Side-chain substitutions in a minibinder for pyridoxamine 5'-phosphate oxidase

The target was pyridoxamine 5'-phosphate oxidase from Legionellaceae.

Target sequence: MVHPIHLLSLWLEEEKVAGANYAQHAVLSTVDISGKPHARVVAIRDIQEDKIIFFTQKRTQKVTEINACSAVALTFWFERFQREVIIEGEAGLLSIEDNKRYWDTYPKWAQLRFCSYAPSSGLAIDNKQILQNIQLQLEQKYSNNPVPFSTDYCGVFVKPRRFVLYAYRLDELSDVWEYELHGCNWLKRRLSP

Starting binder sequence: MSGLSLKERAEKAIKIMEDILKGDFSPKERERRIDKHLKEFIRVWKEVVKSEKEEAPKLKEKMAKVSYLVSRELMKYDYNQ

Predicted starting complex, target first:
Amino acid sequence: MVHPIHLLSLWLEEEKVAGANYAQHAVLSTVDISGKPHARVVAIRDIQEDKIIFFTQKRTQKVTEINACSAVALTFWFERFQREVIIEGEAGLLSIEDNKRYWDTYPKWAQLRFCSYAPSSGLAIDNKQILQNIQLQLEQKYSNNPVPFSTDYCGVFVKPRRFVLYAYRLDELSDVWEYELHGCNWLKRRLSP
Amino acid sequence: MSGLSLKERAEKAIKIMEDILKGDFSPKERERRIDKHLKEFIRVWKEVVKSEKEEAPKLKEKMAKVSYLVSRELMKYDYNQ
């Protein structure tokens, strides 16, 4: 049986080649301690067989909620092919060593962009010019020097426990499959669309 | 990593999957054969998608067609067929 993470990888690359600029973005759903849900788009950095990784600012609502309740969902919507992947699982934080390793694989422009938003990400600011000024200052400061690792650079892993793959079709009935983790084995079931 | 060019690795991955797709296999056996080669296909596919080499546009087109056929095959069949 093919692992559902590989179907996700095929669909994601197909979506990119069809012209999607944000195919590797997903909606992350988290819950707070009282059970209230929150959601936002995250950029998926790495897809491994046993986990999906994105990076965010350490001091954000999503990180606070994951620390309090690890249950999360990721939703990919592939508009070009009209496909959906829902992933339910448990999130946790990467080690500082892992964060540094991923940071070092960023090009400088990505490191500078991240630093331009930290630690203010998700907080109110007076205007966009504040961010533009910070970005310019950082670009000048590090034009000839490496950008230091940011302690706000926070890796989050999601360990999948359930996948729902939905292939919408116009000319025939859609296919929907659920994969659910039972012990170390994935159980595959067809679902009604 | 193997000493083969991106083009050579892509063409090899394409041929393997094309041979599996057109082979006379049961759906379960075809899925098993796809699974055996799928990680390598995906690795090459991602590299081709990122590539700015002159040959990349044609490789992208051919791998996208094969990827679509592979992913459709994997979605088509019921469990325990």

All structures and binding outcomes here were predicted by computation, not measured.

The first step, Ser71Tyr in helix 3 of the binder, gave a far poorer predicted binder. The serine had rested against the target's Leu10 and hydrogen-bonded to its Glu14. With tyrosine, the binder could not be placed reliably, suggesting too little room for an aromatic ring. The starting design remained the reference, the design to be built on and compared against.

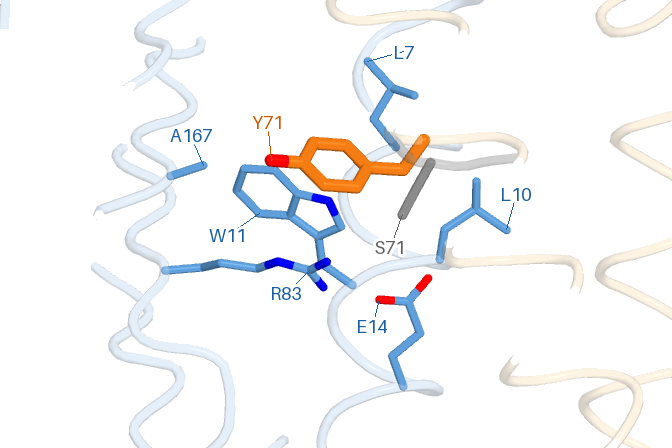
Ser71Tyr, with the old side chain in gray, the new one in orange and target residues, including Leu10, Trp11 and Glu14, in blue. The close-ups each come from a single predicted structure, whose polar contacts are dashed; the description keeps to bonds found in a majority of the models.

Tyr77Asn, in a binder loop, was predicted to stabilize the complex. The tyrosine had only grazed target Trp177 and Arg190, and the asparagine lay just as lightly against target Trp177 and Lys188, so the contacts did not explain the gain. This variant became the reference.

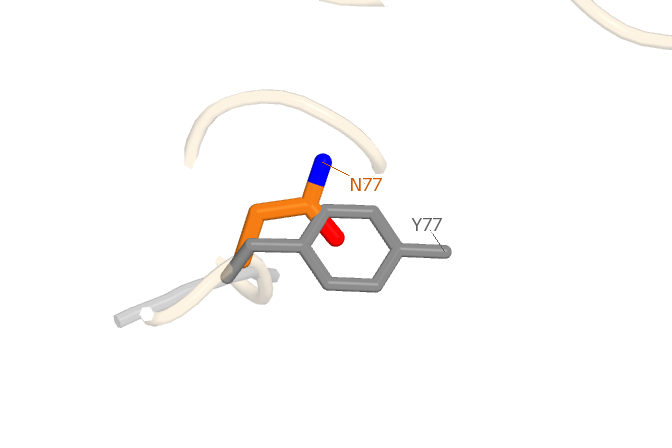
Tyr77Asn, with no target residue near enough to be drawn.

With Lys39Phe+Lys46Ile in helix 2, predicted binding was much weaker. Binder Lys39 had lain against target His6 and formed a salt bridge with target Glu49, whereas phenylalanine found no lasting partner. Position 46 touched target Glu13 before and after. The loss at position 39 was a plausible cause, although neither substitution was tested alone. Both were discarded.

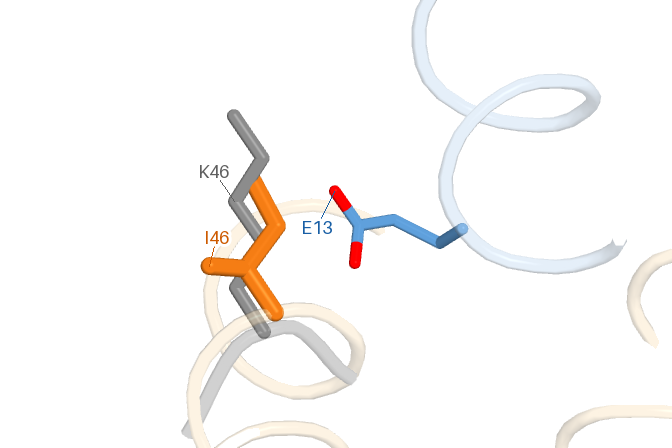
Lys46Ile beside target Glu13.

The next step, Leu38Ile+Arg72Asp, produced a better predicted binder. In helix 2, isoleucine kept the leucine's contacts with target His6 and Leu10 but left Val2. In helix 3, an arginine that had brushed the like-charged target Arg169 gave way to an aspartate that formed a salt bridge with it. Binder Tyr68 also reached target Arg83, and binder Ser71 gained a hydrogen bond to target Trp11. Charge pairing may have helped, but the credit belonged to the pair, which entered the reference together.

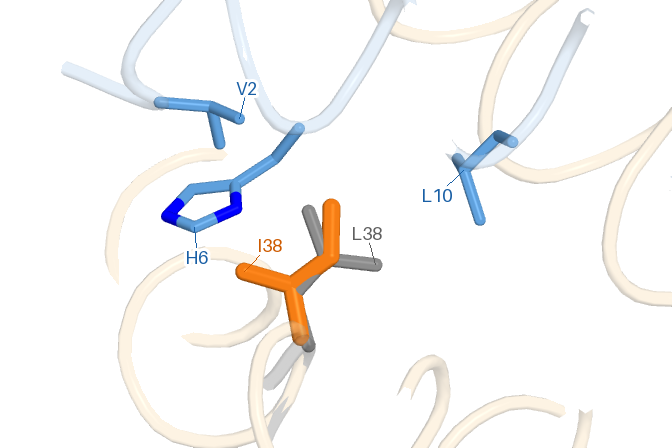
Leu38Ile among target Val2, His6 and Leu10.

Ile38Val+Phe41Gln had a strongly negative predicted effect. Valine still met target His6 and Leu10, but glutamine scarcely reached the Leu10 that phenylalanine had covered. The binder shifted, its Glu31 leaving target Val2 and its Lys39 losing the bridge to target Glu49. Together, a smaller and a more polar side chain probably removed too much hydrophobic surface from helix 2. The reference was retained.

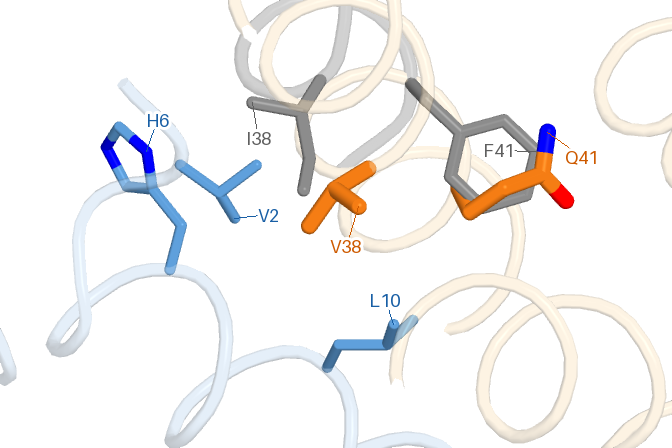
Ile38Val+Phe41Gln with target Val2, His6 and Leu10.

Tyr68Trp in helix 3 left predicted binding about the same. The tyrosine had contacted target Phe81 and Arg83, while tryptophan kept only Phe81, and binder Ser71 lost its hydrogen bond to target Glu14. Either aromatic ring seemed an adequate partner for the phenylalanine, and tyrosine stayed.

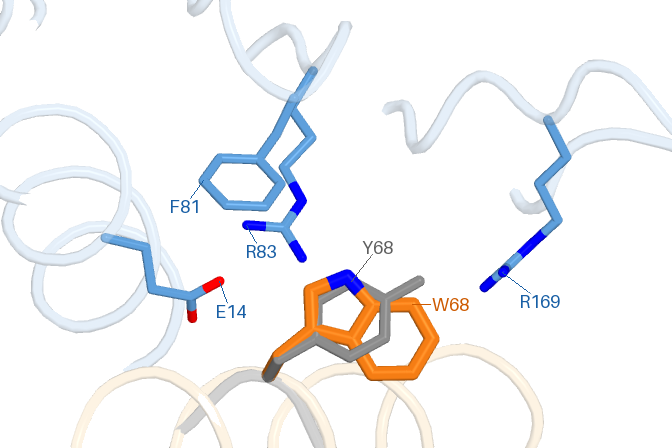
Tyr68Trp near target Glu14, Phe81, Arg83 and Arg169.

For Glu31Trp+Lys76Arg, the predicted effect was roughly neutral. Tryptophan gave up the glutamate's contact with target Met1 and its hydrogen bond to the backbone of target Val2, lying instead against Val2 and Lys188. Arginine lost the backbone hydrogen bond from position 76 to target Arg190 but formed a salt bridge with target Glu172. Gains and losses may have canceled, and neither substitution was kept.

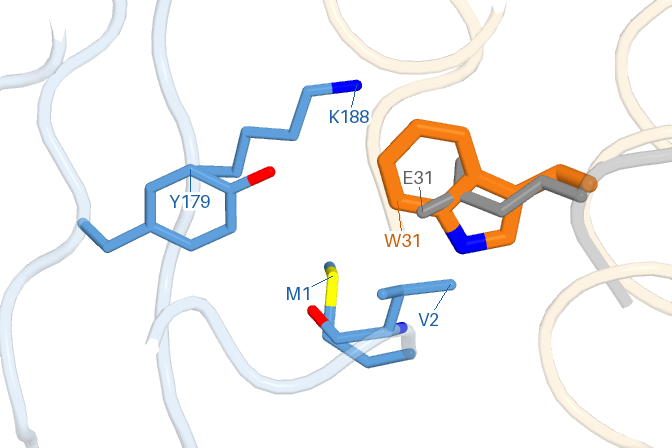
Glu31Trp with target Met1, Val2, Tyr179 and Lys188.

Asp35Asn+Met75Val made little difference to predicted binding. Position 35 touched target Val2 with or without its charge. Binder Met75 had reached target Trp11, Leu165, Asp175 and Trp177; the shorter valine met Leu7 and both tryptophans, and preserved the backbone hydrogen bond to Trp177. This largely hydrophobic site apparently accepted a smaller nonpolar side chain. The reference did not change.

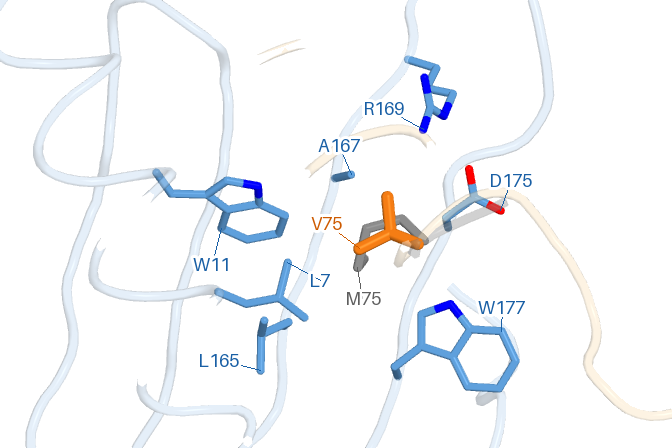
Met75Val among target residues including Leu7, Trp11, Leu165 and Trp177.

The Lys39Asn+Lys76Arg variant was predicted to bind about as tightly as the reference and was set aside. Asparagine lost the salt bridge to target Glu49 but hydrogen-bonded to target His6. Arginine again paired with target Glu172, this time retaining the backbone bond to target Arg190. The Glu49 bridge thus appeared dispensable, at least when other polar contacts replaced it.

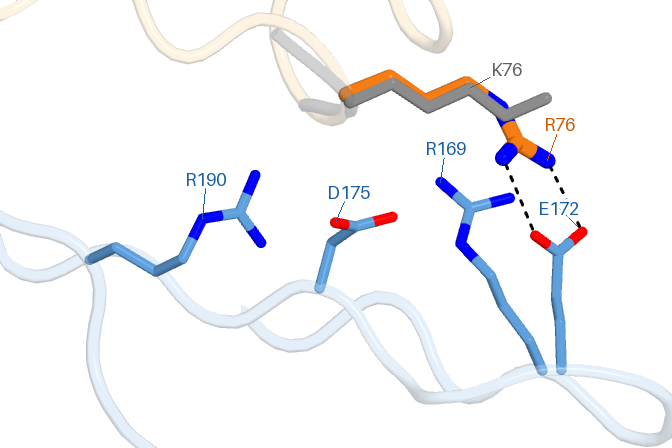
Lys76Arg with target Arg169, Glu172, Asp175 and Arg190.

Glu31Trp+Tyr79Gln was predicted to destabilize the complex and was dropped. Here tryptophan only skimmed target Val2, without the glutamate's hydrogen bond, and glutamine in the loop lost the tyrosine's faint contact with target Lys188. The bond from binder Ser71 to target Trp11 also disappeared. Since Glu31Trp had been tolerated in another pairing, either Tyr79Gln or the combination could have been responsible.

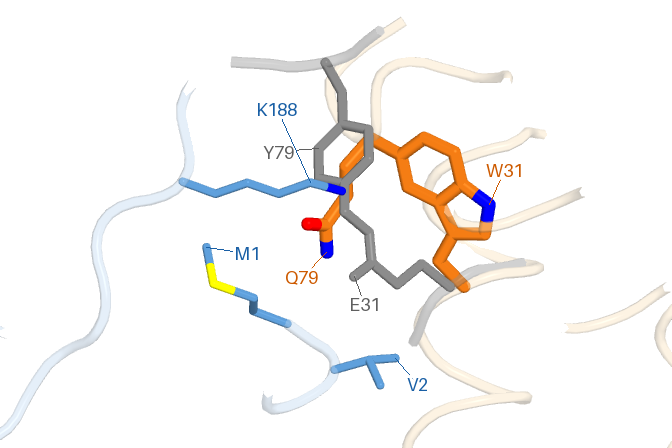
Glu31Trp+Tyr79Gln with target Met1, Val2 and Lys188.

After Lys39Arg, predicted binding was essentially unchanged. Arginine reproduced both the contact with target His6 and the salt bridge with target Glu49, as might be expected of another long, positive side chain. The reference kept its lysine.

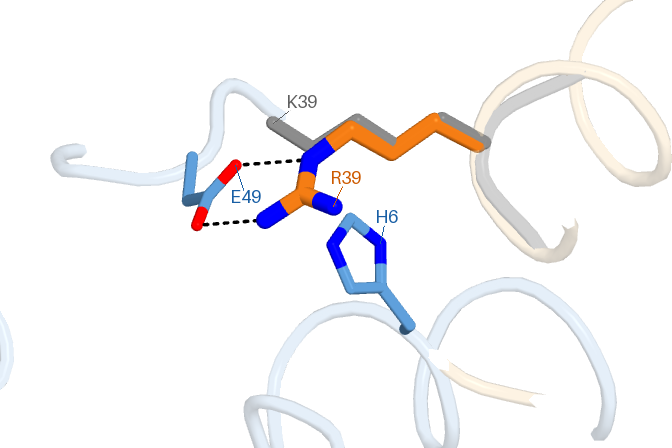
Lys39Arg beside target His6 and Glu49.

Asp35Ile+Asp78Tyr yielded a poorer predicted binder. Isoleucine added target Met1 to the existing Val2 contact, while binder Glu31 ceased to pack against either. In the loop, tyrosine lay against target Trp177 and Lys188, replacing the aspartate's salt bridge with target Arg190. The new nonpolar contacts seemingly failed to repay these losses, and the pair was not carried forward.

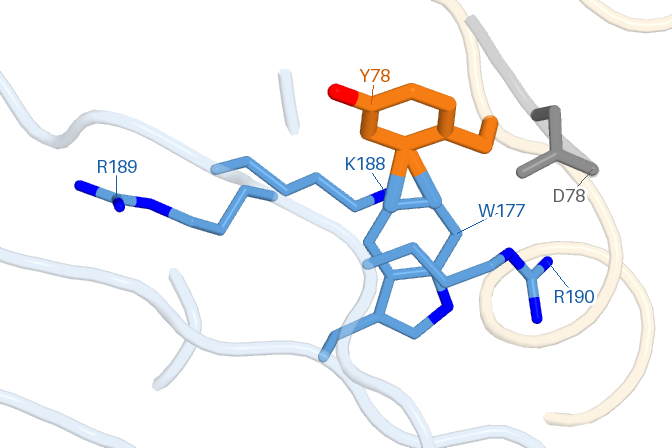
Asp78Tyr near target Trp177, Lys188, Arg189 and Arg190.

With Trp45Phe+Lys60Arg, the design was predicted to bind more tightly. In helix 2, phenylalanine kept the tryptophan's contacts with target Glu13, Glu14 and Val17, though not Leu10. In helix 3, arginine touched target Val17 as lysine had. Binder Ala64 now also met that valine, and binder Gln81 settled against target Trp177 and Arg190, although binder Ser71 lost its bond to target Glu14. The smaller ring may have let the helices seat more closely, but its effect could not be separated from the arginine's. This design became the reference.

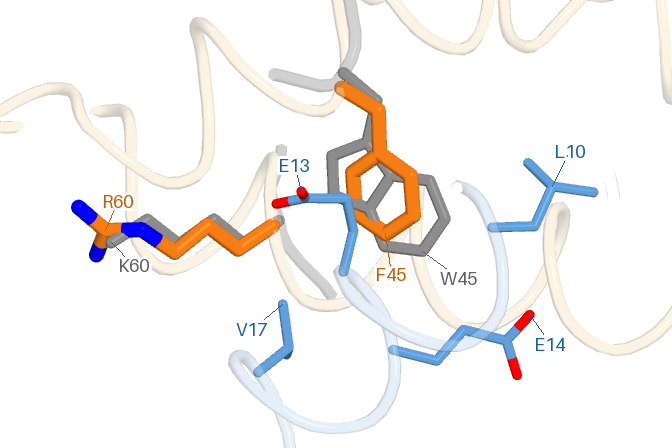
Trp45Phe+Lys60Arg with target Leu10, Glu13, Glu14 and Val17.

Glu31Gln had no appreciable predicted effect and was not adopted. Glutamine made only glancing contact with target Val2 and Lys188, giving up the glutamate's packing and hydrogen bond at the target's amino terminus. Binder Gln81 also lost its new contacts. Neither set of interactions therefore seemed essential.

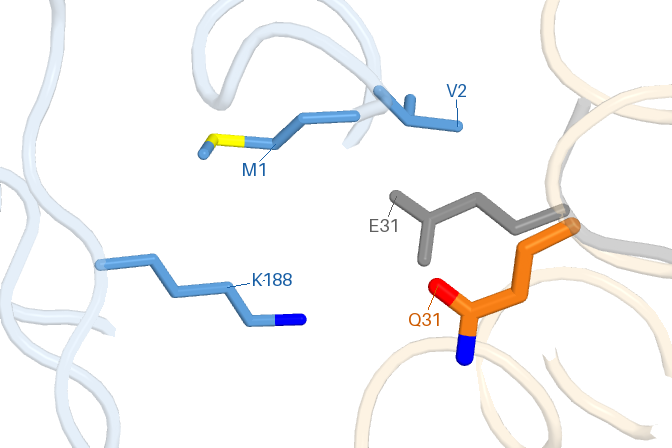
Glu31Gln near target Met1, Val2 and Lys188.

Ser67Tyr+Met75Tyr, both in helix 3, was predicted to destabilize the complex severely. Binder Ser67 had hydrogen-bonded to target Glu14, and binder Met75 had occupied the site lined by target Trp11 and Trp177. No dependable arrangement of the complex emerged for the variant. Crowding by one or both rigid rings was a likely reason, and the reference stood.

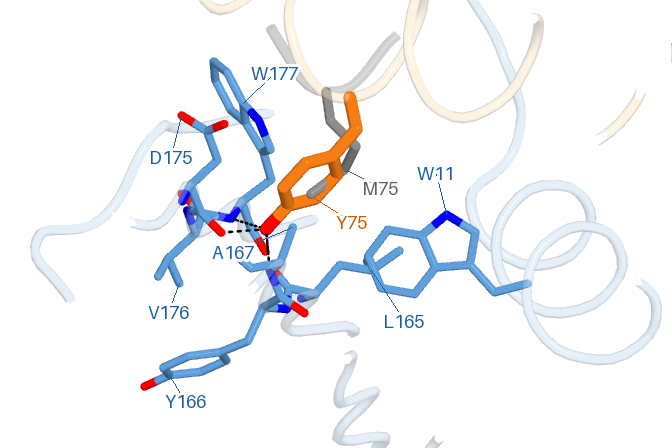
Met75Tyr among target residues including Trp11, Leu165, Asp175 and Trp177.

The Ile42Tyr+Ser67Lys variant was predicted to bind far more weakly and was rejected. Binder Ile42, in helix 2, had fitted against target His6, Ser9 and Leu10, and binder Ser67 against target Glu14. The new complex was too uncertain for its contacts to be read. Lysine could in principle have paired with the glutamate, but added bulk at either position may have prevented a close approach.

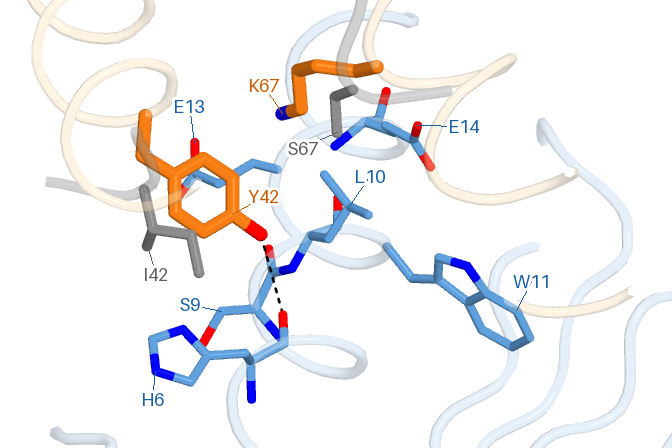
Ile42Tyr+Ser67Lys with target residues including His6, Ser9, Leu10 and Glu14.

The best design overall carried Leu38Ile+Trp45Phe+Lys60Arg+Arg72Asp+Tyr77Asn. It was a far better predicted binder than the starting design, and its interface was modelled with confidence.

Final binder sequence: MSGLSLKERAEKAIKIMEDILKGDFSPKERERRIDKHIKEFIRVFKEVVKSEKEEAPKLREKMAKVSYLVSDELMKNDYNQ

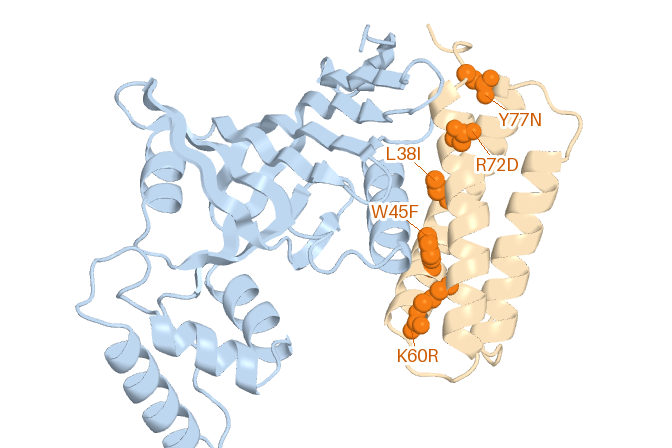
The final complex, with the target in pale blue, the binder in pale orange and the substituted side chains as orange spheres.

The predictions favored a hydrophobic face on binder helix 2, with Ile38, Phe41 and Ile42 gathered around target Leu10 and Phe45 extending toward target Val17, which binder Arg60 and Ala64 also touched. On helix 3 they favored small polar residues at 67 and 71, facing target Glu14 and Trp11, and accepted tyrosine or tryptophan at 68 and methionine or valine at 75. The backbone of binder residues 74 to 76 supplied hydrogen bonds to target Lys188, Trp177 and Arg190. The preferred design also set aspartates at 72 and 78 opposite target Arg169 and Arg190, and had asparagine at 77. Binder position 39 accepted positive or polar side chains, and position 31 tolerated the loss of its charge.

The predictions disfavored tyrosine at binder position 71, along with combinations that added bulk at 67 and either 42 or 75, thinned the hydrophobic face at 38 and 41, or exchanged the salt bridges at 39 or 78 for aromatic rings. Because most of these substitutions came in pairs, the overall pattern was firmer than any single assignment: nonpolar cover along the target's first helix, small side chains where the helices met closely, and complementary charges around them.